# Side-chain swaps in a nanobody against a response regulator receiver protein

The target is a response regulator receiver protein from *Chthoniobacter*.

Target sequence: MNTNSEHGGRLKVLVVDDEPTILFTLKRILEHAGYEVHTAQSGREGWQTFQQGQWDLVTLDRSMPEMNGEEVAAEIRRVAPKTPIVLITGFTGAVVRTWLFDAILGKPFRPAELLDHLRLVLAKYAQPTQRQVA

Starting nanobody, numbered sequentially along its chain: QVQLQESGGGLEQPGGSLRLSCATSGVFSILDTMGWYRQAPGKQRELVATFDPRGDTDYADFVEGRFTISRDNAKNTVYLQMNGLRPEDTAVYYCHARVREFGAREDEDYWGQGTQVTVSS

Backbone model:
């Protein structure tokens, strides 16, 4: 699949962030790029939503009350280890469990940076037997 | 920038065991692989074991099921459990990460300082 819109099926992205303005902005950027976007306003809601569907990629904010992005990622890895996870965070130096994530995007970011991260991560999962896709 | 520090090397007898640890710090933009390489005197550095974020592992043929790579994500620590050690396993063992840094166009390789493993003959 060369693009997420060319074949009539859109890739499904779950976006988890406890700030509604950030969720709205991320949703608009990703929908404009052709993704089917679903949002969750907390880590717990994100984890519940993840369990109720099939997802092509998840983006997580790190700092969320009660269940932070690293905790959500750990749960996802336990039940769906091949689901791509992108962490989006304003304080990259505080990320302790960096190996849970396929990519980490620092705030602030440009829309192109977000889209490039998703594209590169998704390309890895689209061709898991081609480690030399360069 | 990613930083790697190995520990756990030492002297062992044939058939013995060692557990190597690699403490990792720093962040990356995109992860490719992480794992272990080794370099014996007079030889080139060679892959021992790697994993990716999905948990897919790759082992060199010479490992023959004797070594196991694992990780503790809570501690950002990668392990190499080495069992059935042989004199030919004598080498400096390096922790390795291949990642893309923020703003970089390509993936880069990061190495620890190495830890010596010596298996007596």
């Amino acid at each position: 699949m060369n693009t997420n819109s060319e074949h009539g099926g859109r890739l499904k992205v779950l976006v988890v962030d406890d700030e509604p303005t950030i969720l709205f902005t991320l949703k608009r950027i990703l929908e404009h790029a052709g993704y089917e976007v679903h949002t969750a306003q907390s880590g717990r809601e994100g984890w519940q939503t993840f369990q109720q569907g099939q997802w092509d990629l998840v983006t997580l904010d790190r700092s969320m009350p009660e269940m932070n992005g690293e905790e959500v990622a750990a749960e996802i890895r336990r039940v769906a280890p091949k689901t791509p996870i992108v962490l989006i965070t304003g304080f990259t130096g505080a990320v302790v469990r960096t190996w849970l994530f396929d990519a980490i995007l620092g705030k602030p970011f440009r829309p192109a940076e977000l889209l490039d991260h998703l594209r590169l991560v998704l390309a890895k999962y689209a061709q898991p037997t081609q480690r030399q896709v360069a | 920038q990613v930083q790697l520090q190995e520990s756990g090397g030492g002297l062992e007898q044939p058939g013995g065991s060692l557990r190597l640890s690699c403490a990792t710090s720093g962040v990356f933009s995109i992860l490719d692989t992480m794992g272990w390489y080794r370099q014996a005197p007079g030889k080139q550095r060679e892959l021992v074991a790697t994993f990716d974020p999905r948990g897919d592992t790759d082992y060199a043929d010479f490992v023959e099921g004797r070594f196991t790579i694992s990780r503790d994500n809570a501690k950002n620590t990668v392990y190499l459990q080495m069992n059935g050690l042989r004199p030919e396993d004598t080498a400096v063992y390096y922790c390795h990460a291949r990642v893309r840094e923020f703003g970089a166009r390509e993936d880069e390789d990061y190495w620890g300082q190495g830890t010596q493993v010596t298996v007596s003959s």

Every structure and binding verdict here comes from computation, not from experiment.

## 1. p.Leu31Ile/p.Arg105Ser

With p.Leu31Ile/p.Arg105Ser, in CDR1 and CDR3, the modelled interaction gets stronger, and this variant becomes the incumbent, the design that further swaps build on. Like leucine, Ile31 rests on target Trp99 and hydrogen-bonds to Asp102, backbone to backbone. It loses a bond to target Lys124 but adds packing against Thr98 and Ile104. Neither residue at binder position 105 makes a lasting contact, so Ile31 seems the likelier contributor, though the swaps are not separated.

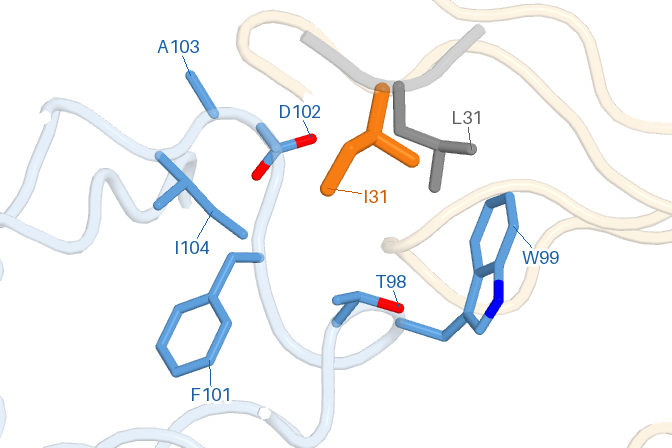
Position 31 is shown with the old leucine in gray, the new isoleucine in orange and target residues, including Trp99, Asp102 and Ile104, in blue. In every panel, a dashed line is a polar contact in that particular model; a bond that most other predictions lack is treated as absent in the text.

## 2. p.Ser29Phe

The CDR1 swap p.Ser29Phe is far inferior by the score. In the incumbent, Ser29 pairs its backbone with that of target Ile104; the variant has no reliable placement at all. A bulky ring probably cannot fit where the chains run so close.

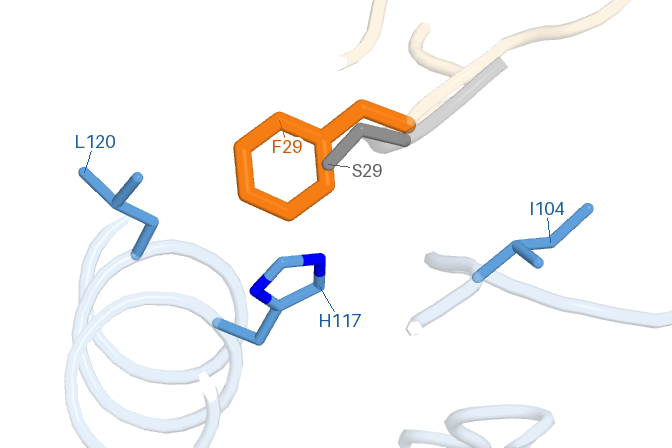
The p.Ser29Phe swap appears beside target Ile104, His117 and Leu120.

## 3. p.Ser29Gly

At the same position, p.Ser29Gly strengthens the modelled interaction and is carried forward. The backbone bond to target Ile104 survives as the nanobody shifts. Framework Thr24 gains packing and a hydrogen bond with target Trp99, and binder Val27 replaces Phe28 against target Thr98. Removing the side chain may let the loop settle more comfortably.

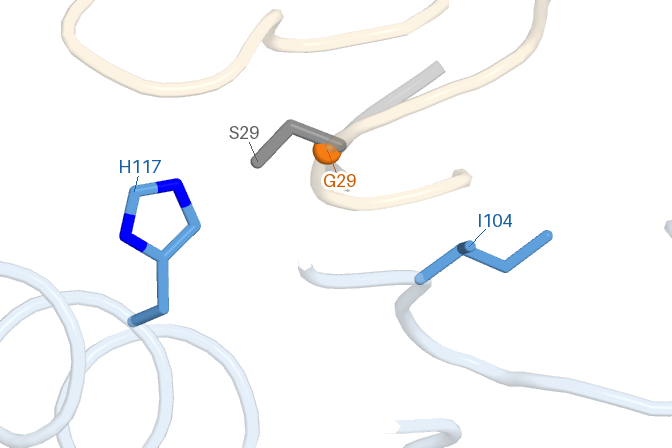
Target Ile104 and His117 are drawn around p.Ser29Gly.

## 4. p.Arg54Met

In CDR2, p.Arg54Met makes the modelled interaction weaker, so arginine stays. Binder Arg54 lies against target Pro81, Lys82 and Tyr125, despite sharing the lysine's positive charge. Methionine removes that apparent conflict but loses Pro81, suggesting that arginine's reach outweighs any repulsion.

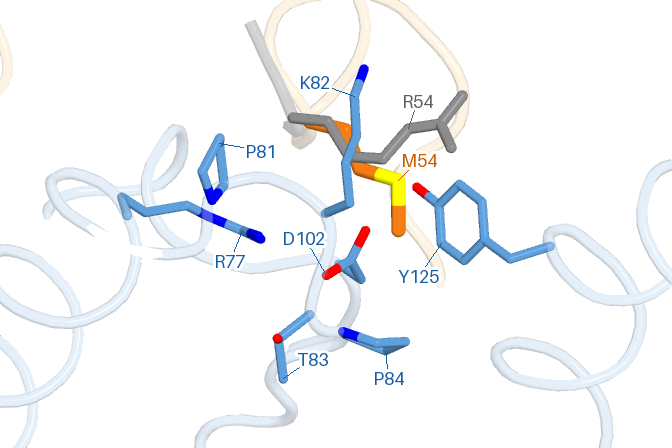
The p.Arg54Met site is shown with target Pro81, Lys82 and Tyr125.

## 5. p.Ile31Glu

The variant p.Ile31Glu scores far below the incumbent. In CDR1, Ile31 nestles among target Thr98, Trp99 and Ile104 while its backbone bonds to Asp102 and Lys124. Glutamate yields no dependable pose, plausibly because burying a charge in this largely nonpolar patch is costly.

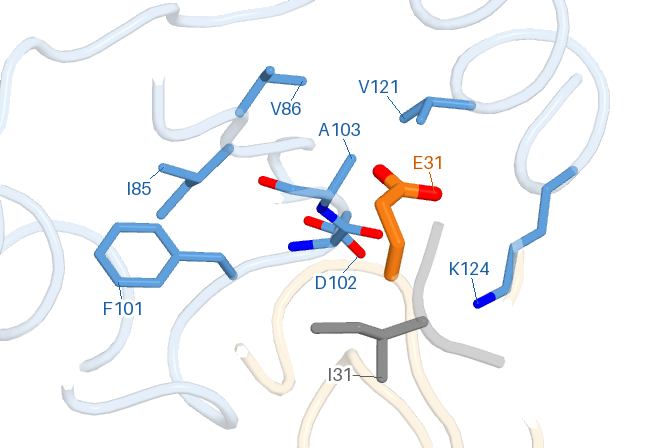
Laid onto the incumbent's pose, p.Ile31Glu appears near target Phe101, Asp102 and Lys124.

## 6. p.Ile31Asp

With p.Ile31Asp, the modelled interaction gets much weaker, and isoleucine is retained. The complex is again too uncertain for its contacts to be read. Shortening the acid does not help, which points to charge as the problem, perhaps aggravated by the target's nearby Asp102.

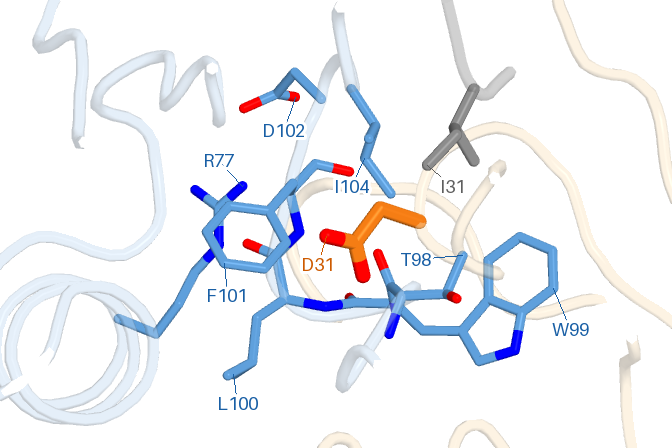
The p.Ile31Asp variant is overlaid on the incumbent's pose beside target Trp99, Asp102 and Ile104.

## 7. p.Arg54Tyr

By the score, p.Arg54Tyr is far inferior to the incumbent. Tyrosine keeps target Lys82 and Tyr125, trades Pro81 for Pro84 and hydrogen-bonds to the Lys82 backbone. Elsewhere, however, target Trp99 loses its bond to binder Thr24 and its packing with Ile31. Accommodating the ring in CDR2 may disturb more valuable contacts.

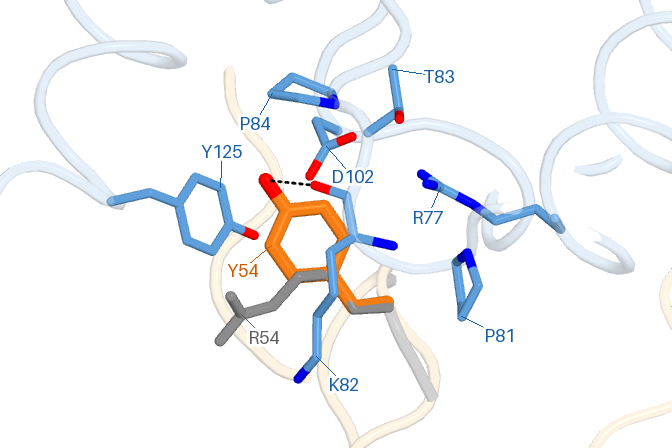
Target Lys82, Pro84 and Tyr125 surround p.Arg54Tyr.

## 8. p.Arg54Ile

The swap p.Arg54Ile greatly weakens the modelled interaction and is dropped. Isoleucine only grazes the target residues that arginine lies against, and binder Asp32 loses its salt bridge to target Lys124. A short, branched side chain seems unable to span the gap.

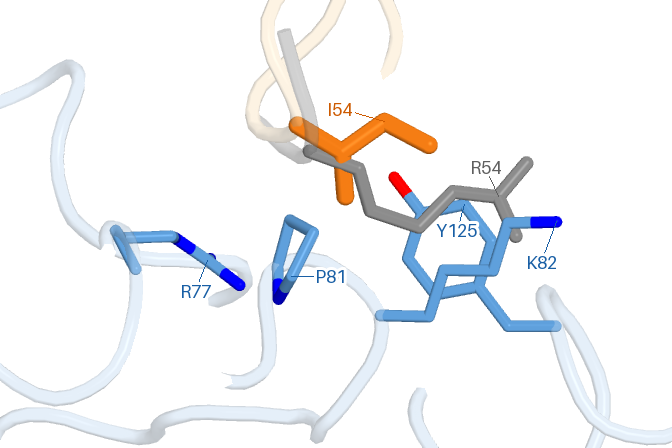
The p.Arg54Ile swap is drawn with target Arg77, Pro81, Lys82 and Tyr125.

## 9. p.Gly103Tyr

In CDR3, p.Gly103Tyr is superior by the score and joins the incumbent. Glycine only brushes target His117, and tyrosine finds no stable partner, so local contacts do not explain the gain. Other contacts rearrange: binder Ala97 now meets target Trp99, and framework Asn76 moves its hydrogen bond from the backbone of target Val96 to that of Val95.

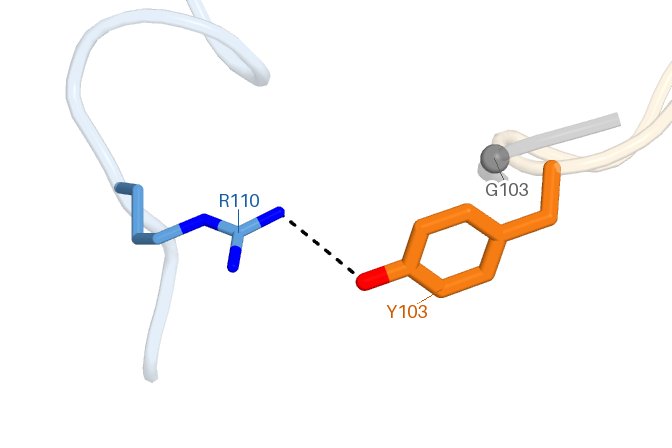
The p.Gly103Tyr swap is shown with target Arg110.

## 10. p.Arg54Gln

The modelled interaction becomes much weaker with p.Arg54Gln, and the incumbent stands. Glutamine keeps target Tyr125 but no longer lies against Lys82, which instead forms a salt bridge with binder Asp56. That bridge is evidently not enough; the shorter, polar side chain may offer too little packing surface.

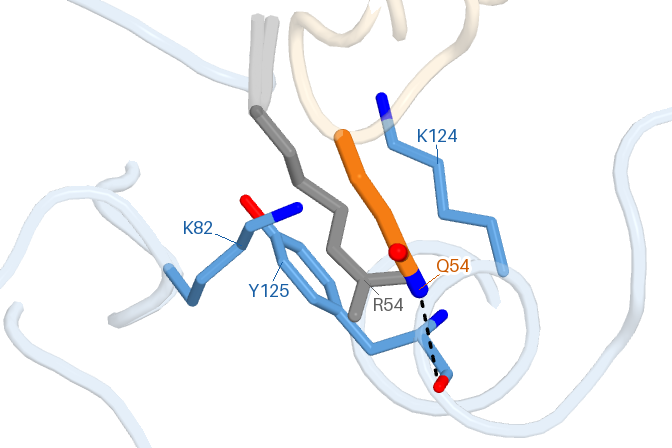
With the old binder laid onto the new pose, p.Arg54Gln appears near target Lys82, Lys124 and Tyr125.

## 11. p.Gly29Ser

Restoring the starting residue through p.Gly29Ser is far inferior by the score, so glycine remains. The backbone bond to target Ile104 persists, but the nanobody shifts: its Val27 leaves target Thr98 and Trp99, and its Phe28 leaves target Gly106. Even a small side chain here appears to displace its CDR1 neighbours.

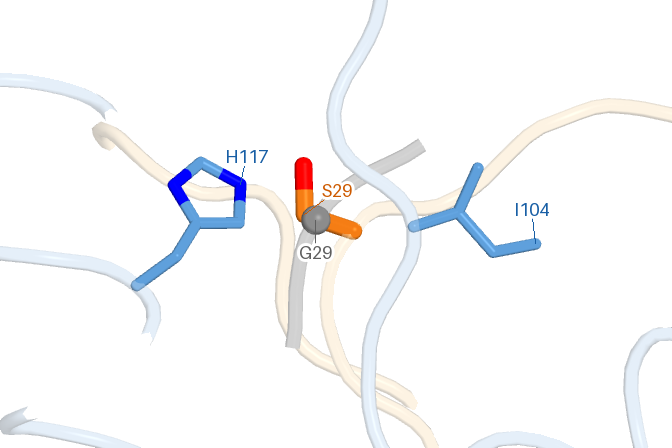
Target Ile104 and His117 accompany p.Gly29Ser.

## 12. p.Ile31Val

With p.Ile31Val, the modelled interaction is weaker than the incumbent's. Valine preserves the backbone bonds to target Asp102 and Lys124, but leans on Asp102 instead of Trp99 and Ile104. Binder Val27 and Ala97 also lose target Trp99. Isoleucine's extra carbon probably helps fill this hydrophobic patch.

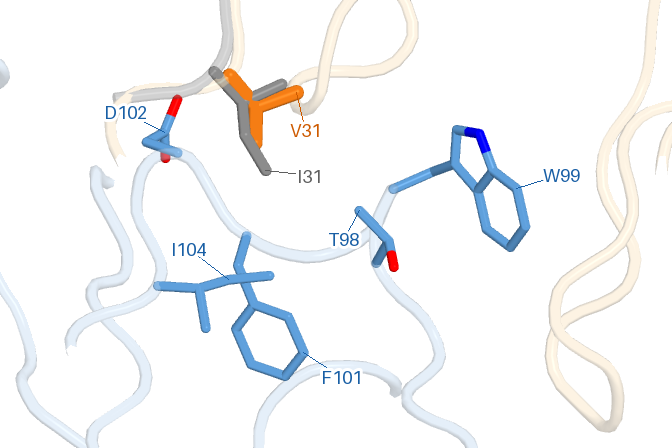
The p.Ile31Val swap sits among target Trp99, Asp102 and Ile104.

## 13. p.Phe28Tyr/p.Phe51Tyr

The pair p.Phe28Tyr/p.Phe51Tyr, in CDR1 and CDR2, scores far lower, and neither is kept. In the incumbent, Phe28 touches target Thr92, Ile104 and Gly106, while Phe51 meets target Trp99. The variant cannot be placed with confidence. Either added hydroxyl could be crowded or buried without a partner, but the blame cannot be assigned.

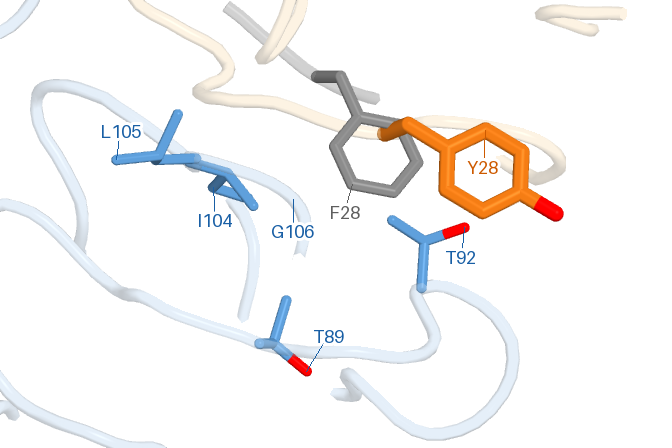
The p.Phe28Tyr swap is laid onto the incumbent's pose near target Thr92, Ile104 and Gly106.

## 14. p.Ile31Pro

Introducing p.Ile31Pro sharply weakens the modelled interaction, leaving the incumbent unchanged. Proline lacks a backbone amide hydrogen and constrains the loop, which probably explains the loss of isoleucine's backbone bonds to target Asp102 and Lys124. Its ring only skims the target, without the former packing against Trp99 and Ile104.

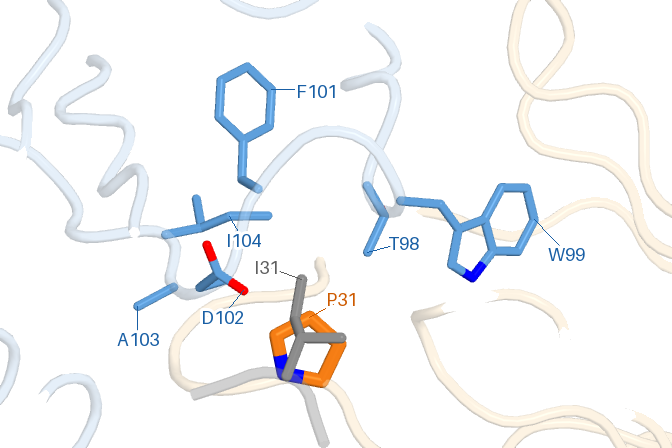
Target Trp99, Phe101, Asp102 and Ile104 frame p.Ile31Pro.

## 15. p.Phe51Ile/p.Arg54Glu

The CDR2 variant p.Phe51Ile/p.Arg54Glu is far inferior by the score and is set aside. It removes both a ring that contacts target Trp99 and the arginine beside target Lys82 and Tyr125. Glutamate might be expected to attract that lysine, yet no trustworthy pose emerges. Either swap, or both, could be responsible.

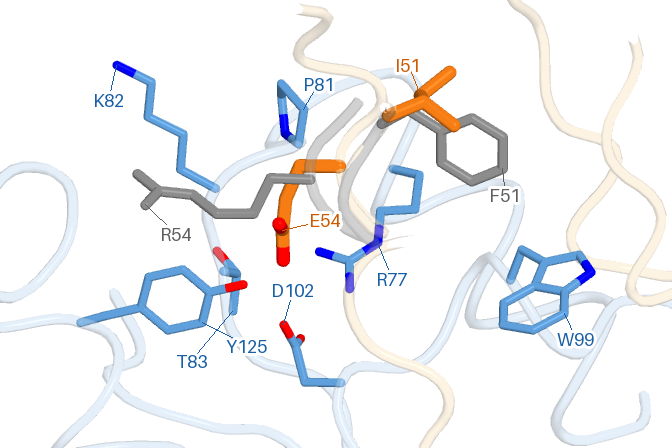
Overlaid on the incumbent's pose, p.Phe51Ile/p.Arg54Glu appears with target Lys82, Trp99 and Tyr125.

## 16. p.Met34Ile/p.Phe102Leu

Combining CDR1 and CDR3 swaps, p.Met34Ile/p.Phe102Leu makes the modelled interaction stronger and becomes the incumbent. Ile34 keeps methionine's contact with target Trp99, which binder Val99 now also reaches. Leu102 retains target Asp116 and His117 and exchanges Glu113 for Leu120, a natural hydrophobic partner. Binder Tyr103 now rests against target Glu113 and hydrogen-bonds to Asp116. CDR3 may fit this helix better, although neither swap can be credited alone.

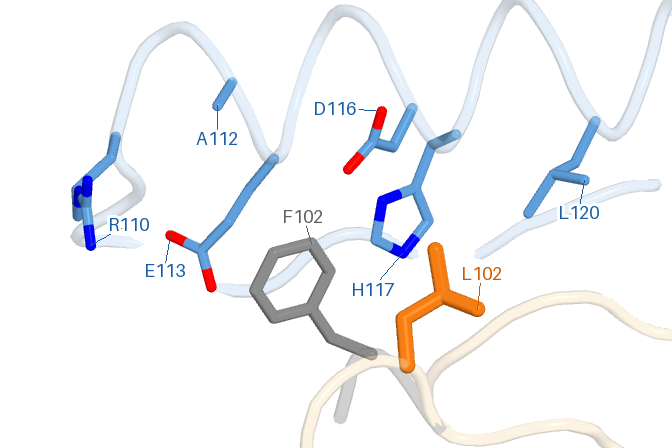
The p.Phe102Leu swap is shown with target Glu113, Asp116, His117 and Leu120.

## 17. p.Gly29Arg/p.Pro53Asp

With p.Gly29Arg/p.Pro53Asp, in CDR1 and CDR2, the modelled interaction gets far weaker, and both swaps are discarded. The nanobody adopts a different pose in which the new residues hardly reach the target. Gone are Gly29's backbone bond to target Ile104 and Pro53's contacts with target Arg77, Phe101 and Asp102. Crowding at position 29 would fit the earlier variants, but losing the proline may also matter.

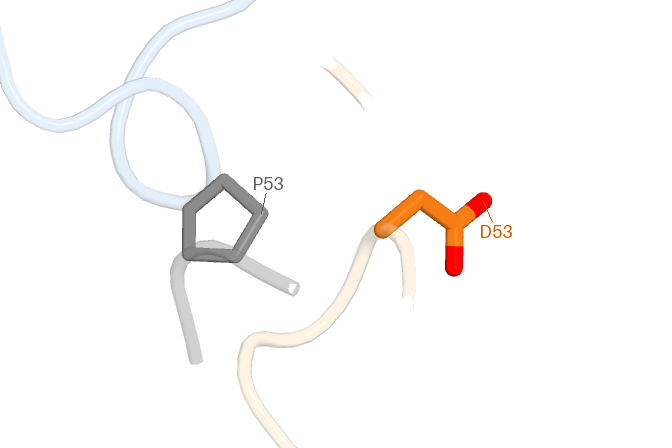
The p.Pro53Asp swap is shown with the old binder laid onto the new pose and no target residue close enough to draw.

## The resulting design and what the target favors

The best design carries p.Ser29Gly/p.Leu31Ile/p.Met34Ile/p.Phe102Leu/p.Gly103Tyr/p.Arg105Ser. It is far superior to the start by the score, and its interface is confidently predicted.

Final sequence: QVQLQESGGGLEQPGGSLRLSCATSGVFGIIDTIGWYRQAPGKQRELVATFDPRGDTDYADFVEGRFTISRDNAKNTVYLQMNGLRPEDTAVYYCHARVRELYASEDEDYWGQGTQVTVSS

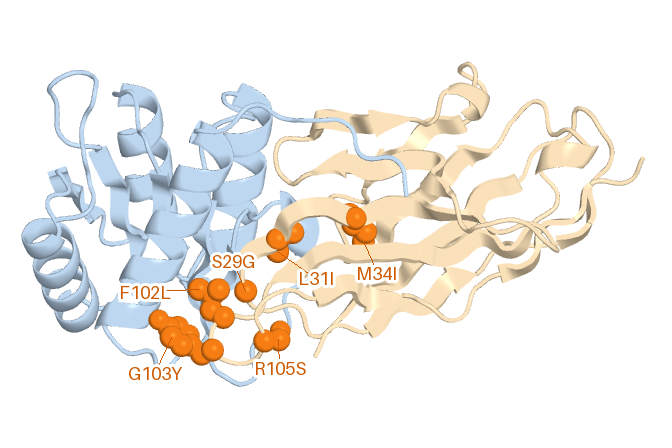
The whole final complex shows the target in pale blue and the binder in pale orange, with side chains that differ from the start as orange spheres.

The predictions favor a mostly hydrophobic enclosure for target Trp99, formed by binder Val27, Ile31, Ile34, Phe51, Val78 and Val99, with hydrogen bonds from framework Thr24 and Arg71. Beside it, CDR1 pairs its backbone with target Ile104 and Asp102. Among the residues tried, this works best with glycine at binder position 29 and isoleucine at 31.

On the flanks, the models prefer the long arginine at binder position 54, against target Lys82 and Tyr125, despite the like charge. Along the target helix from Glu113 to Leu120, the favored design offers an aliphatic Leu102 and a hydrogen-bonding Tyr103.

The predictions argue against adding a side chain at binder position 29, placing an acid, proline or the smaller valine at 31, and replacing Arg54 merely to relieve its charge. They also suggest keeping binder Phe28, Phe51 and Pro53, though that evidence comes only from paired swaps.